Engineer: How does a nanobody grip a mostly helical surface where leucines and prolines lie among acidic, basic and amide side chains? Covering the greasy parts also takes water away from their polar neighbours.

The target is the regulatory protein TetR from Cyanobacteriota: MSDQRRKEVSQATWQVIIRDGLDRTSLRAIAQELGCTTGVVTHYFRNKEELILFALQQVTEELEQTMRQQATGKEGLEKIHGMLLAFLPLDDHRQNLVRVWVAFLGYAVGRDSLLAEHKHSAKRLHGIIKQELEELEAENMIKKNLDLESEVNSLLAFVNGMSLDCFIQANPLTPPLQEQYLNRYLKSIFLD

The starting nanobody is: QVQLVESGGGMVQPGGSLRLSCAASGFTFKDYDMHWVRRAPGKGPEWVSTIFWIAGSTYYADSVKGRFTISRDNAKNTLYLQMNSLKPEDTALYYCAKDGDEPGYGRLQYDYWGQGTQVTVSS

Predicted complex (target, then binder):
């Protein structure tokens, strides 16, 4: 599948998941969203589980691309900040990615193969952030004696929890509030 | 002692421009998010814009997007608001505000602000 076709299928799949939920997502619904026959979709995906795995993989790839974009031209703690902003639903695109991610989590509980794929993606993202923190520590750009494994775990828990809270809290977390909370958290950990 | 002193306000015709300044002292300016807030006659405070301490990200109220630009000079401990294409509804007392350290889940929190600078937009 070409890169352009992959993006088209990903976006169509995400829109159907957001509109209808995962339980009502079908290969036929995706074909309708793409403006093609169901046979075209079943050529790429044998069943709904393959489609859902593909959709999750594409969310992770988009998140990694956004991490790189947000980190571009930045150094030190600002680079980590930019990478963490990628996890937050700060614009329509990221809001859609978070919605798909949350829908996937609900569907993946009790389905070991889907959960295993999510765990693989989470480990990769953890490693990316940990590597950057290790570089900053080696360059004396953050506090000494931080437990970097624990700090990466805490940072990811914070942004994942805040992303979820943007959809379930009674009071809305606007983009400026999301950044404010992240920035206060980073200050408390890495600055005096 | 934290001090914030706003300046640059004045009277201007619709479509005109003004640049507000805020001189900050008594805290480590570069480590804090900074805000512009305005108060129109007979109304409560309205958030205008925020610039963050890290990366200098900026956010604007919808009513001023594309017309106002927030900036900061950390070497001079100064916050700025460039206001272009001013409208009568921009008439207000404009305050510079320092971000608070207290939790404010669900809303922006400010712990200090100055006396404000008046902006009046009228024919």
């Amino acid at each position: 599948m070409s890169d352009q076709r992959r993006k088209e299928v990903s976006q169509a799949t995400w829109q159907v998941i957001i509109r209808d939920g995962l339980d009502r997502t079908s290969l036929r619904a995706i074909a309708q969203e793409l403006g093609c026959t169901t046979g075209v979709v079943t050529h790429y995906f044998r069943n709904k589980e393959e489609l859902i795995l593909f959709a999750l993989q594409q969310v992770t790839e988009e998140l990694e691309q956004t991490m790189r974009q947000q980190a571009t031209g930045k150094e030190g703690l600002e680079k980590i900040h930019g990478m963490l902003l990628a996890f937050l639903p700060l614009d329509d695109h990221r809001q859609n990615l978070v919605r798909v991610w949350v829908a996937f989590l609900g569907y993946a509980v009790g389905r070991d193969s889907l959960l295993a794929e999510h765990k693989h993606s989470a480990k990769r993202l953890h490693g990316i952030i940990k590597q950057e923190l290790e570089e900053l520590e080696a360059e004396n750009m953050i506090k000494k004696n931080l437990d970097l494994e624990s700090e990466v775990n805490s940072l990811l828990a914070f942004v994942n929890g805040m992303s979820l809270d943007c959809f379930i809290q009674a009071n809305p977390l606007t983009p400026p509030l999301q950044e404010q909370y992240l920035n206060r958290y980073l200050k408390s950990i890495f600055l005096d | 002692q934290v001090q914030l002193v706003e300046s640059g306000g004045g009277m201007v015709q619709p479509g005109g421009s003004l640049r507000l300044s805020c001189a900050a002292s008594g805290f480590t300016f570069k480590d804090y998010d900074m805000h512009w807030v305005r108060r129109a006659p007979g109304k409560g405070p309205e958030w205008v814009s925020t610039i963050f301490w890290i990366a200098g990200s900026t956010y604007y109220a919808d009513s001023v997007k594309g017309r106002f630009t927030i900036s900061r000079d950390n070497a001079k401990n100064t916050l700025y608001l460039q206001m272009n294409s001013l409208k009568p509804e921009d008439t207000a007392l404009y305050y510079c505000a320092k971000d608070g350290d207290e939790p404010g889940y669900g809303r922006l929190q400010y712990d200090y602000w100055g006396q404000g600078t008046q902006v009046t937009v009228s024919s």

Analyst: All the structures and effects here are model predictions, untested by experiment. Numbering runs sequentially along each chain, with no antibody scheme. Mutations are always in the binder and are made on the parent sequence, the best design so far.

Engineer: What does D33E+S57G do?

Analyst: Asp33 in CDR1 grazes target Gln180 and Asn183, and Ser57 in CDR2 grazes target His81 and Glu179. The candidate is a poorer predicted binder. It has no reliable placement on the target, and such light original contacts don't explain the loss.

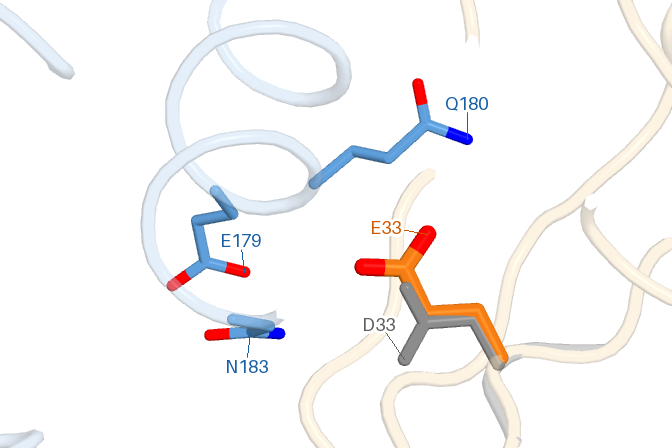
D33E overlaid on the parent pose near target Glu179, Gln180 and Asn183, with the old side chain gray, the new orange and the target blue. Only one of the repeated predictions is pictured each time, with dashes for its possible hydrogen bonds; the text counts only contacts that most of the models share.

Engineer: And W53T+G104Y?

Analyst: Trp53 in CDR2 rests against target Asn183, Lys187 and Leu191 and hydrogen-bonds to the Asn183 backbone. Gly104 in CDR3 skims target Tyr181 and Arg184. Predicted affinity decreases, and the pose is uncertain. Threonine probably cannot replace the broad indole ring, though the tyrosine may also cost something.

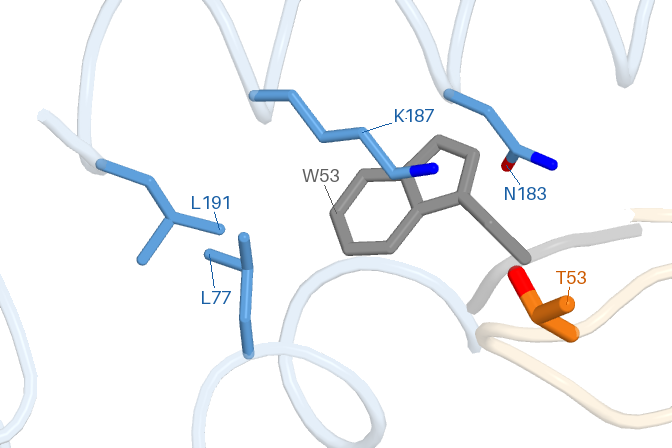
W53T with target Leu77, Asn183, Lys187 and Leu191.

Engineer: What about Y59V+G100W?

Analyst: Tyr59 in CDR2 covers target Pro175, Pro176 and Glu179, while the backbone of Gly100 in CDR3 hydrogen-bonds to target Arg184. Predicted affinity is about unchanged, so the parent sequence stays. Valine retains only Pro176, and tryptophan keeps the backbone bond. New packing elsewhere, including binder Trp53 against target Leu186, may compensate.

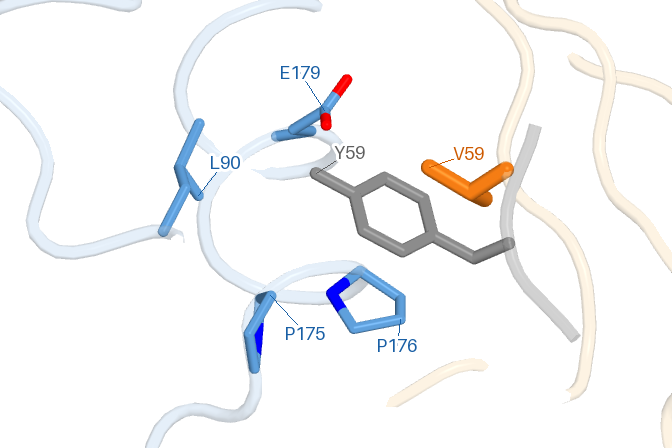
Y59V with target Leu90, Pro175, Pro176 and Glu179.

Engineer: How does G100S+E102D fare?

Analyst: Both original CDR3 residues hydrogen-bond to target Arg184 through their backbones. The predicted effect is neutral, and neither mutation is kept. Ser100 preserves its bond while Asp102 hardly reaches the arginine, suggesting that the second bond is dispensable.

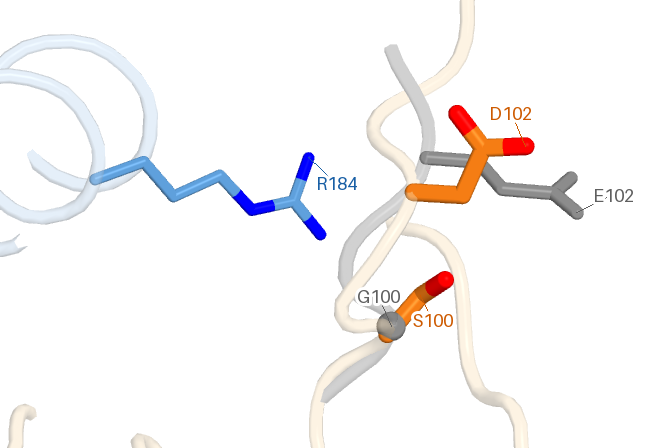
G100S+E102D with target Arg184.

Engineer: What happens with S57N+G106W?

Analyst: Ser57 only brushes target His81 and Glu179, and the backbone of Gly106 in CDR3 bonds to target Tyr181. Predicted affinity increases, and this becomes the parent sequence. Asn57 lies against Glu179 and hydrogen-bonds to it, Trp106 keeps the backbone bond, and binder Leu108 gains contact with target Gln180. The amide's longer reach plausibly helps, but its contribution isn't isolated.

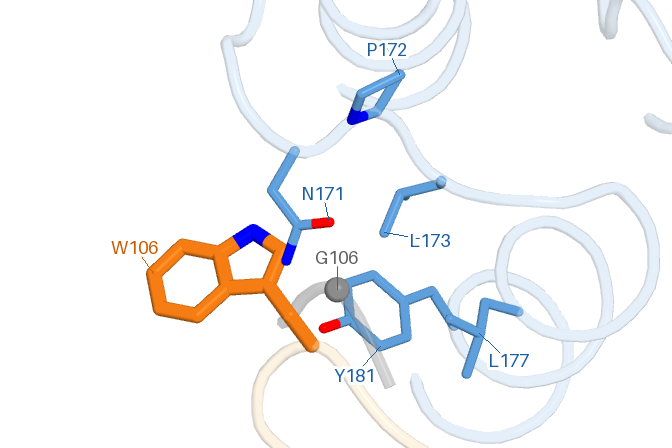
G106W with target Asn171, Pro172, Leu173, Leu177 and Tyr181.

Engineer: And A55K+N57H?

Analyst: Ala55 in CDR2 sits at the edge of target Glu78 and His81, and Asn57 has its bond to target Glu179. This is a much poorer predicted binder, with no dependable pose. Lysine may be too bulky despite the nearby acid, or histidine may fail to reproduce the amide's bond.

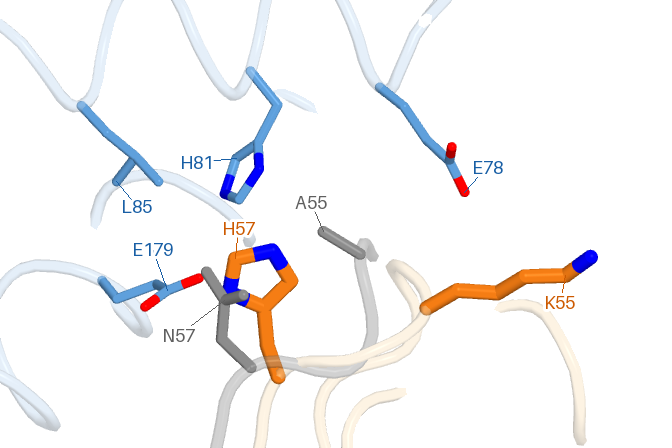
A55K+N57H with target Glu78, His81, Leu85 and Glu179.

Engineer: What about A55H+E102Q?

Analyst: Ala55 lightly touches target Glu78 and His81, and the Glu102 backbone bonds to target Arg184. The predicted effect is strongly negative, and the new contacts are uncertain. Position 102 has already tolerated aspartate, which hints at crowding at 55, although glutamine also removes a charge that aspartate keeps.

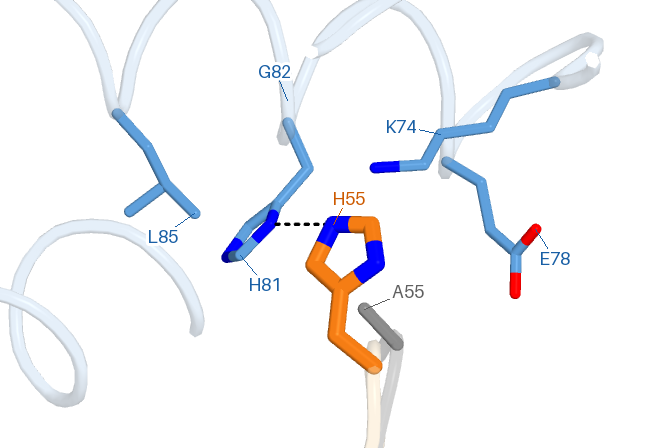
A55H with target Lys74, Glu78, His81, Gly82 and Leu85.

Engineer: What does I54H+D99T do?

Analyst: Ile54 in CDR2 nestles among target Leu77, Glu78, His81 and Asn183. Asp99 in CDR3 hydrogen-bonds to target Gln180 and forms a salt bridge with Arg184. Predicted affinity decreases sharply, leaving no trustworthy pose. A polar ring replaces a hydrophobic side chain and a charge pair disappears, so either could be responsible.

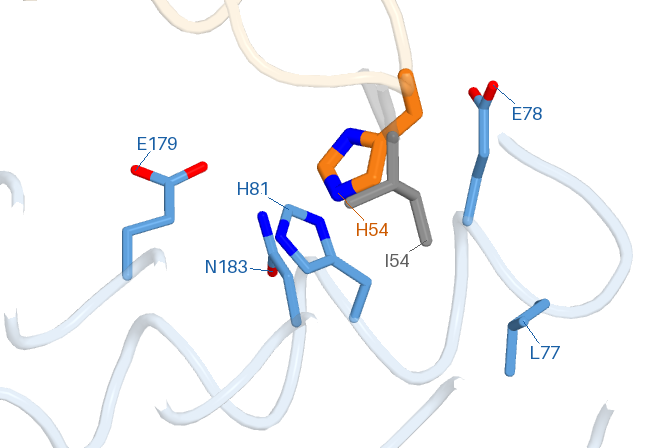
I54H overlaid on the parent pose with target Leu77, Glu78, His81, Glu179 and Asn183.

Engineer: And Y59E+L108V?

Analyst: Tyr59 lies over target Pro175, Pro176 and Glu179, now also hydrogen-bonding to that glutamate. Leu108 in CDR3 leans on target Leu177 and Gln180. The candidate is a far poorer predicted binder and cannot be placed reliably. The new glutamate may repel Glu179, while the shorter valine may loosen the packing.

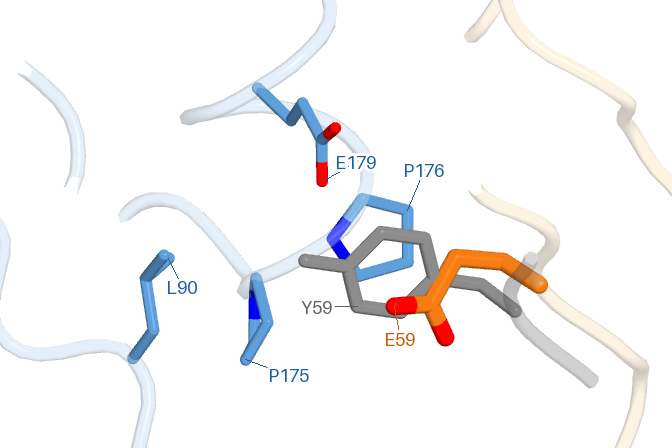
Y59E with target Leu90, Pro175, Pro176 and Glu179.

Engineer: How about I54Y+N57T?

Analyst: Ile54 fits against target Leu77, Glu78, His81 and Asn183, and Asn57 bonds to target Glu179. The predicted effect is large and negative. No clear pose emerges, but tyrosine could be too large for the isoleucine's space, and threonine too short for the bond.

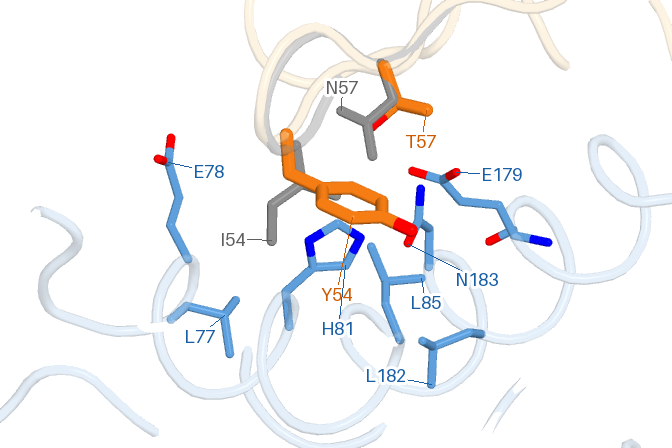
I54Y+N57T overlaid on the parent pose with target Leu77, Glu78, His81, Glu179 and Asn183.

Engineer: What happens with D99R+G100S?

Analyst: Asp99 engages target Gln180 and Arg184, while Gly100 now only skims that arginine. Predicted affinity holds roughly level, and the parent sequence stays. Arg99 rests on Gln180 without the salt bridge, and Ser100 makes no lasting contact. Binder Asp101 pairs with target Lys187, so a neighbouring acid may offset the charge reversal.

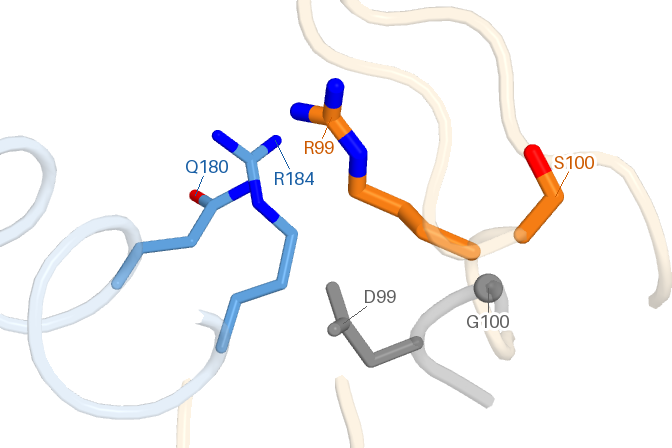
D99R+G100S with target Gln180 and Arg184.

Engineer: And I54R+R107Q?

Analyst: Ile54 has its seat among target Leu77, Glu78, His81 and Asn183, whereas Arg107 in CDR3 just grazes target Leu177 and Gln180. Predicted affinity decreases greatly, and the pose is unresolved. Histidine, tyrosine and arginine at 54 all accompany large losses, suggesting a need for compact hydrophobic packing, though each comes with another mutation.

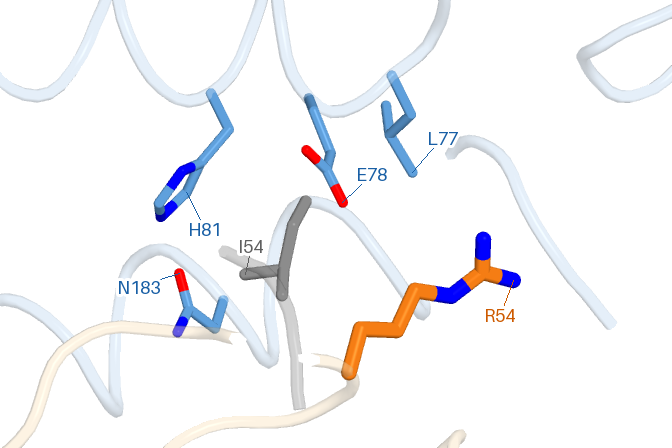
I54R overlaid on the parent pose with target Leu77, Glu78, His81 and Asn183.

Engineer: What about D33R+G104E?

Analyst: Asp33 has marginal contact with target Gln180, as does Gly104 with target Tyr181 and Arg184. This is a much poorer predicted binder, lacking a credible pose. Every candidate that enlarges either residue loses ground, so space or loop shape may matter, but the contacts don't settle it.

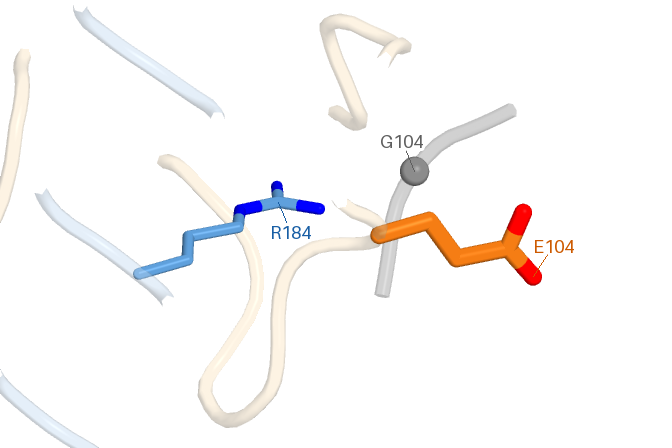
G104E overlaid on the parent pose with target Arg184.

Engineer: How does W106G+Q109S fare?

Analyst: Trp106 bonds to target Tyr181 through its backbone, and Gln109 in CDR3 brushes target Gln180 and Arg184. The predicted effect is positive, and both mutations carry forward. Ser109 hydrogen-bonds to Arg184 and binder Ile54 gains target Leu186, although binder Gly106 and Tyr105 lose their backbone bonds to Tyr181. The tryptophan appears unnecessary, and the small hydroxyl may suit the arginine.

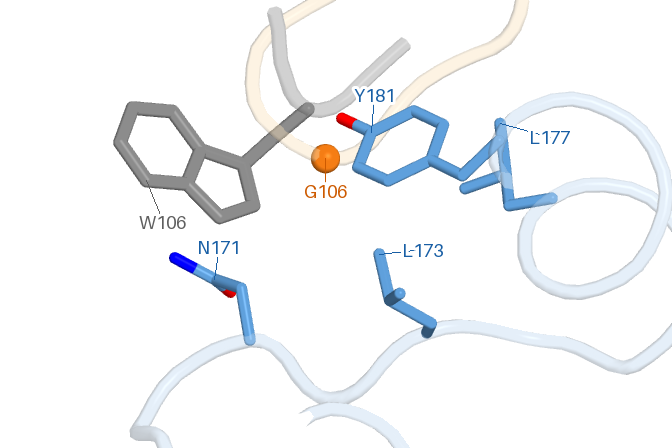
W106G with target Asn171, Leu173, Leu177 and Tyr181.

Engineer: And A55G+D99E?

Analyst: Ala55 still skims target Glu78 and His81, and Asp99 bonds to target Gln180 and pairs with Arg184. Predicted affinity increases greatly, making this the parent sequence. The Gly55 backbone hydrogen-bonds to Glu78, while Glu99 gives up the Gln180 bond and bridges both target Arg184 and Lys187. Binder Glu102 and Ser109 lose their Arg184 bonds, and the Ser109 backbone bonds to Gln180. Removing a methyl probably lets CDR2 approach more closely, and the longer acid can reach two bases, but the credit cannot be divided.

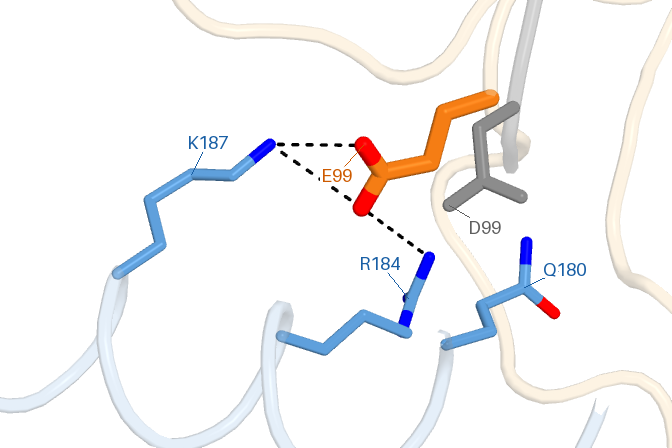
D99E with target Gln180, Arg184 and Lys187.

Engineer: What does G55D+G106D do?

Analyst: In this parent sequence both glycines make backbone hydrogen bonds, Gly55 to target Glu78 and Gly106 to target Tyr181. The predicted effect is strongly negative. Both bonds vanish, and Asp55 presses against target Glu78 and His81, close to the like charge of Glu179. Binder Trp53 loses its bond to target Asn183, and Ile54 its packing there. Repulsion and crowding plausibly displace CDR2.

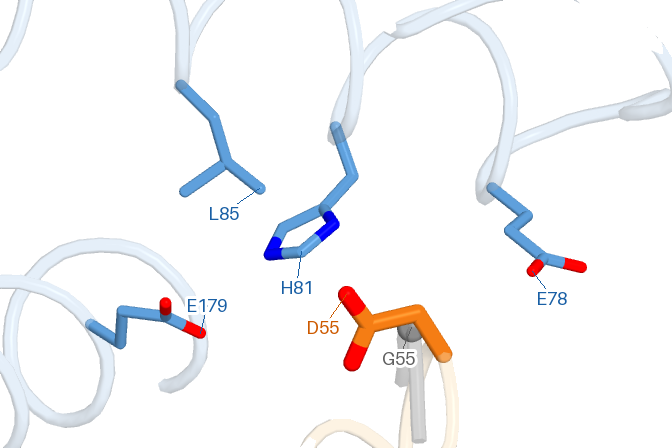
G55D with target Glu78, His81, Leu85 and Glu179.

Engineer: What about F52V+G106D?

Analyst: Phe52 in CDR2 spans target Pro176, Glu179 and Gln180, and Gly106 bonds to target Tyr181. The candidate is a poorer predicted binder. Val52 reaches only Glu179, and Asp106 rests on target Asn171. Binder Trp47 picks up Pro176, and the Gly104 and Tyr105 backbones bond to Tyr181, perhaps cushioning the loss of the ring and the glycine.

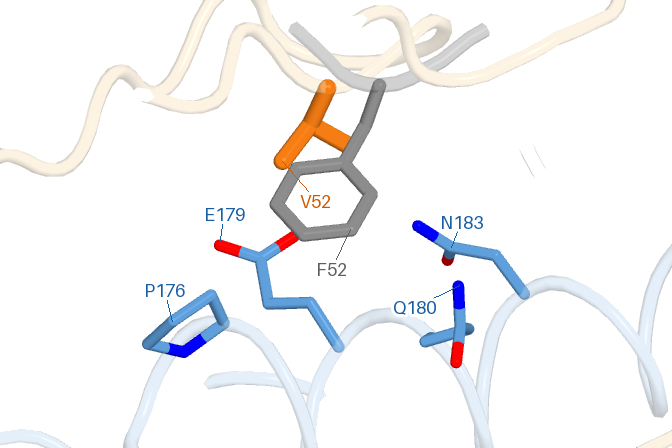
F52V with target Pro176, Glu179, Gln180 and Asn183.

Engineer: And G55H+Y59V?

Analyst: Gly55 has its backbone bond to target Glu78, and Tyr59 covers target Pro175 and Pro176 and bonds to Glu179. Predicted affinity decreases steeply. His55 hydrogen-bonds to target Lys74, His81 and the backbones of Glu78 and Gly82, yet Val59 keeps only Pro176 and binder Trp53 loses its bond to target Asn183. Since Y59V is tolerated in an earlier pairing, bulk at 55 is the likelier cause, despite the added bonds.

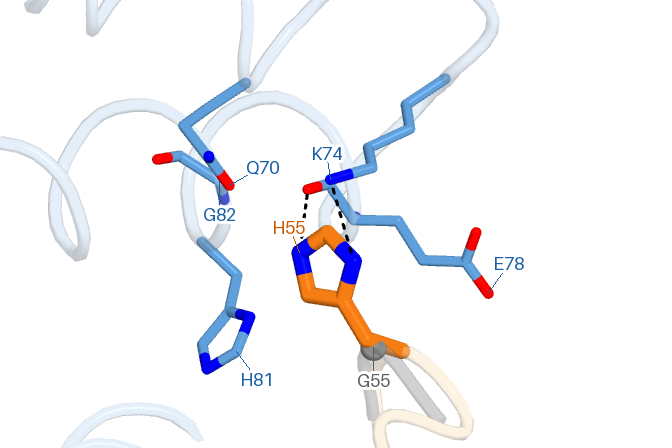
G55H with target Gln70, Lys74, Glu78, His81 and Gly82.

Engineer: Which design comes out best?

Analyst: The one carrying A55G+S57N+D99E+Q109S, with position 106 back at glycine. It is a far better predicted binder than the start, and its modelled interface is moderately confident.

Its sequence is: QVQLVESGGGMVQPGGSLRLSCAASGFTFKDYDMHWVRRAPGKGPEWVSTIFWIGGNTYYADSVKGRFTISRDNAKNTLYLQMNSLKPEDTALYYCAKEGDEPGYGRLSYDYWGQGTQVTVSS

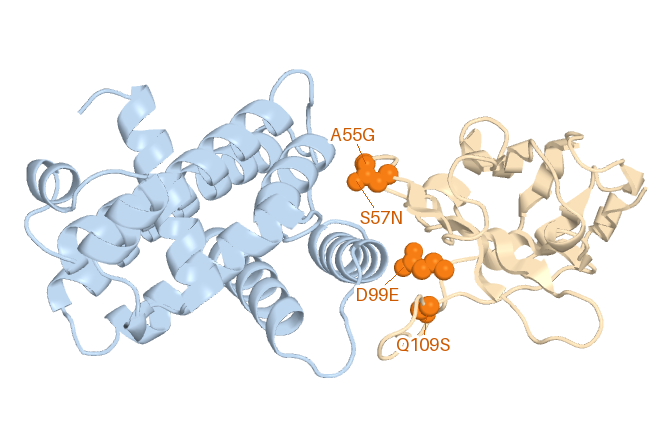
The final complex, with the target pale blue, the binder pale orange and side chains that differ from the start as orange spheres.

Engineer: So what does this target want from a binder?

Analyst: In CDR2, the predictions favor aromatic and hydrophobic cover: Phe52 over target Pro176 and Gln180, Trp53 along target Asn183, Lys187 and Leu191, and a compact Ile54 against target Leu77 and His81. They also favor glycine at 55 beside target Glu78, with Asn57 and the more replaceable Tyr59 offering neutral hydrogen-bond donors to target Glu179.

In CDR3, they favor Glu99 between target Arg184 and Lys187, Leu108 against target Pro176 and Leu177, and a small Ser109, supported by backbone bonds to target Gln180, Tyr181 and Arg184. Binder position 100 tolerates very different side chains.

Because the mutations come in pairs, single-position rules remain inferences. The predictions argue against shrinking the rings at 52 and 53, polar or oversized residues at 54, larger residues at 33, 55 and 104, and acids at 55, 59 or 106.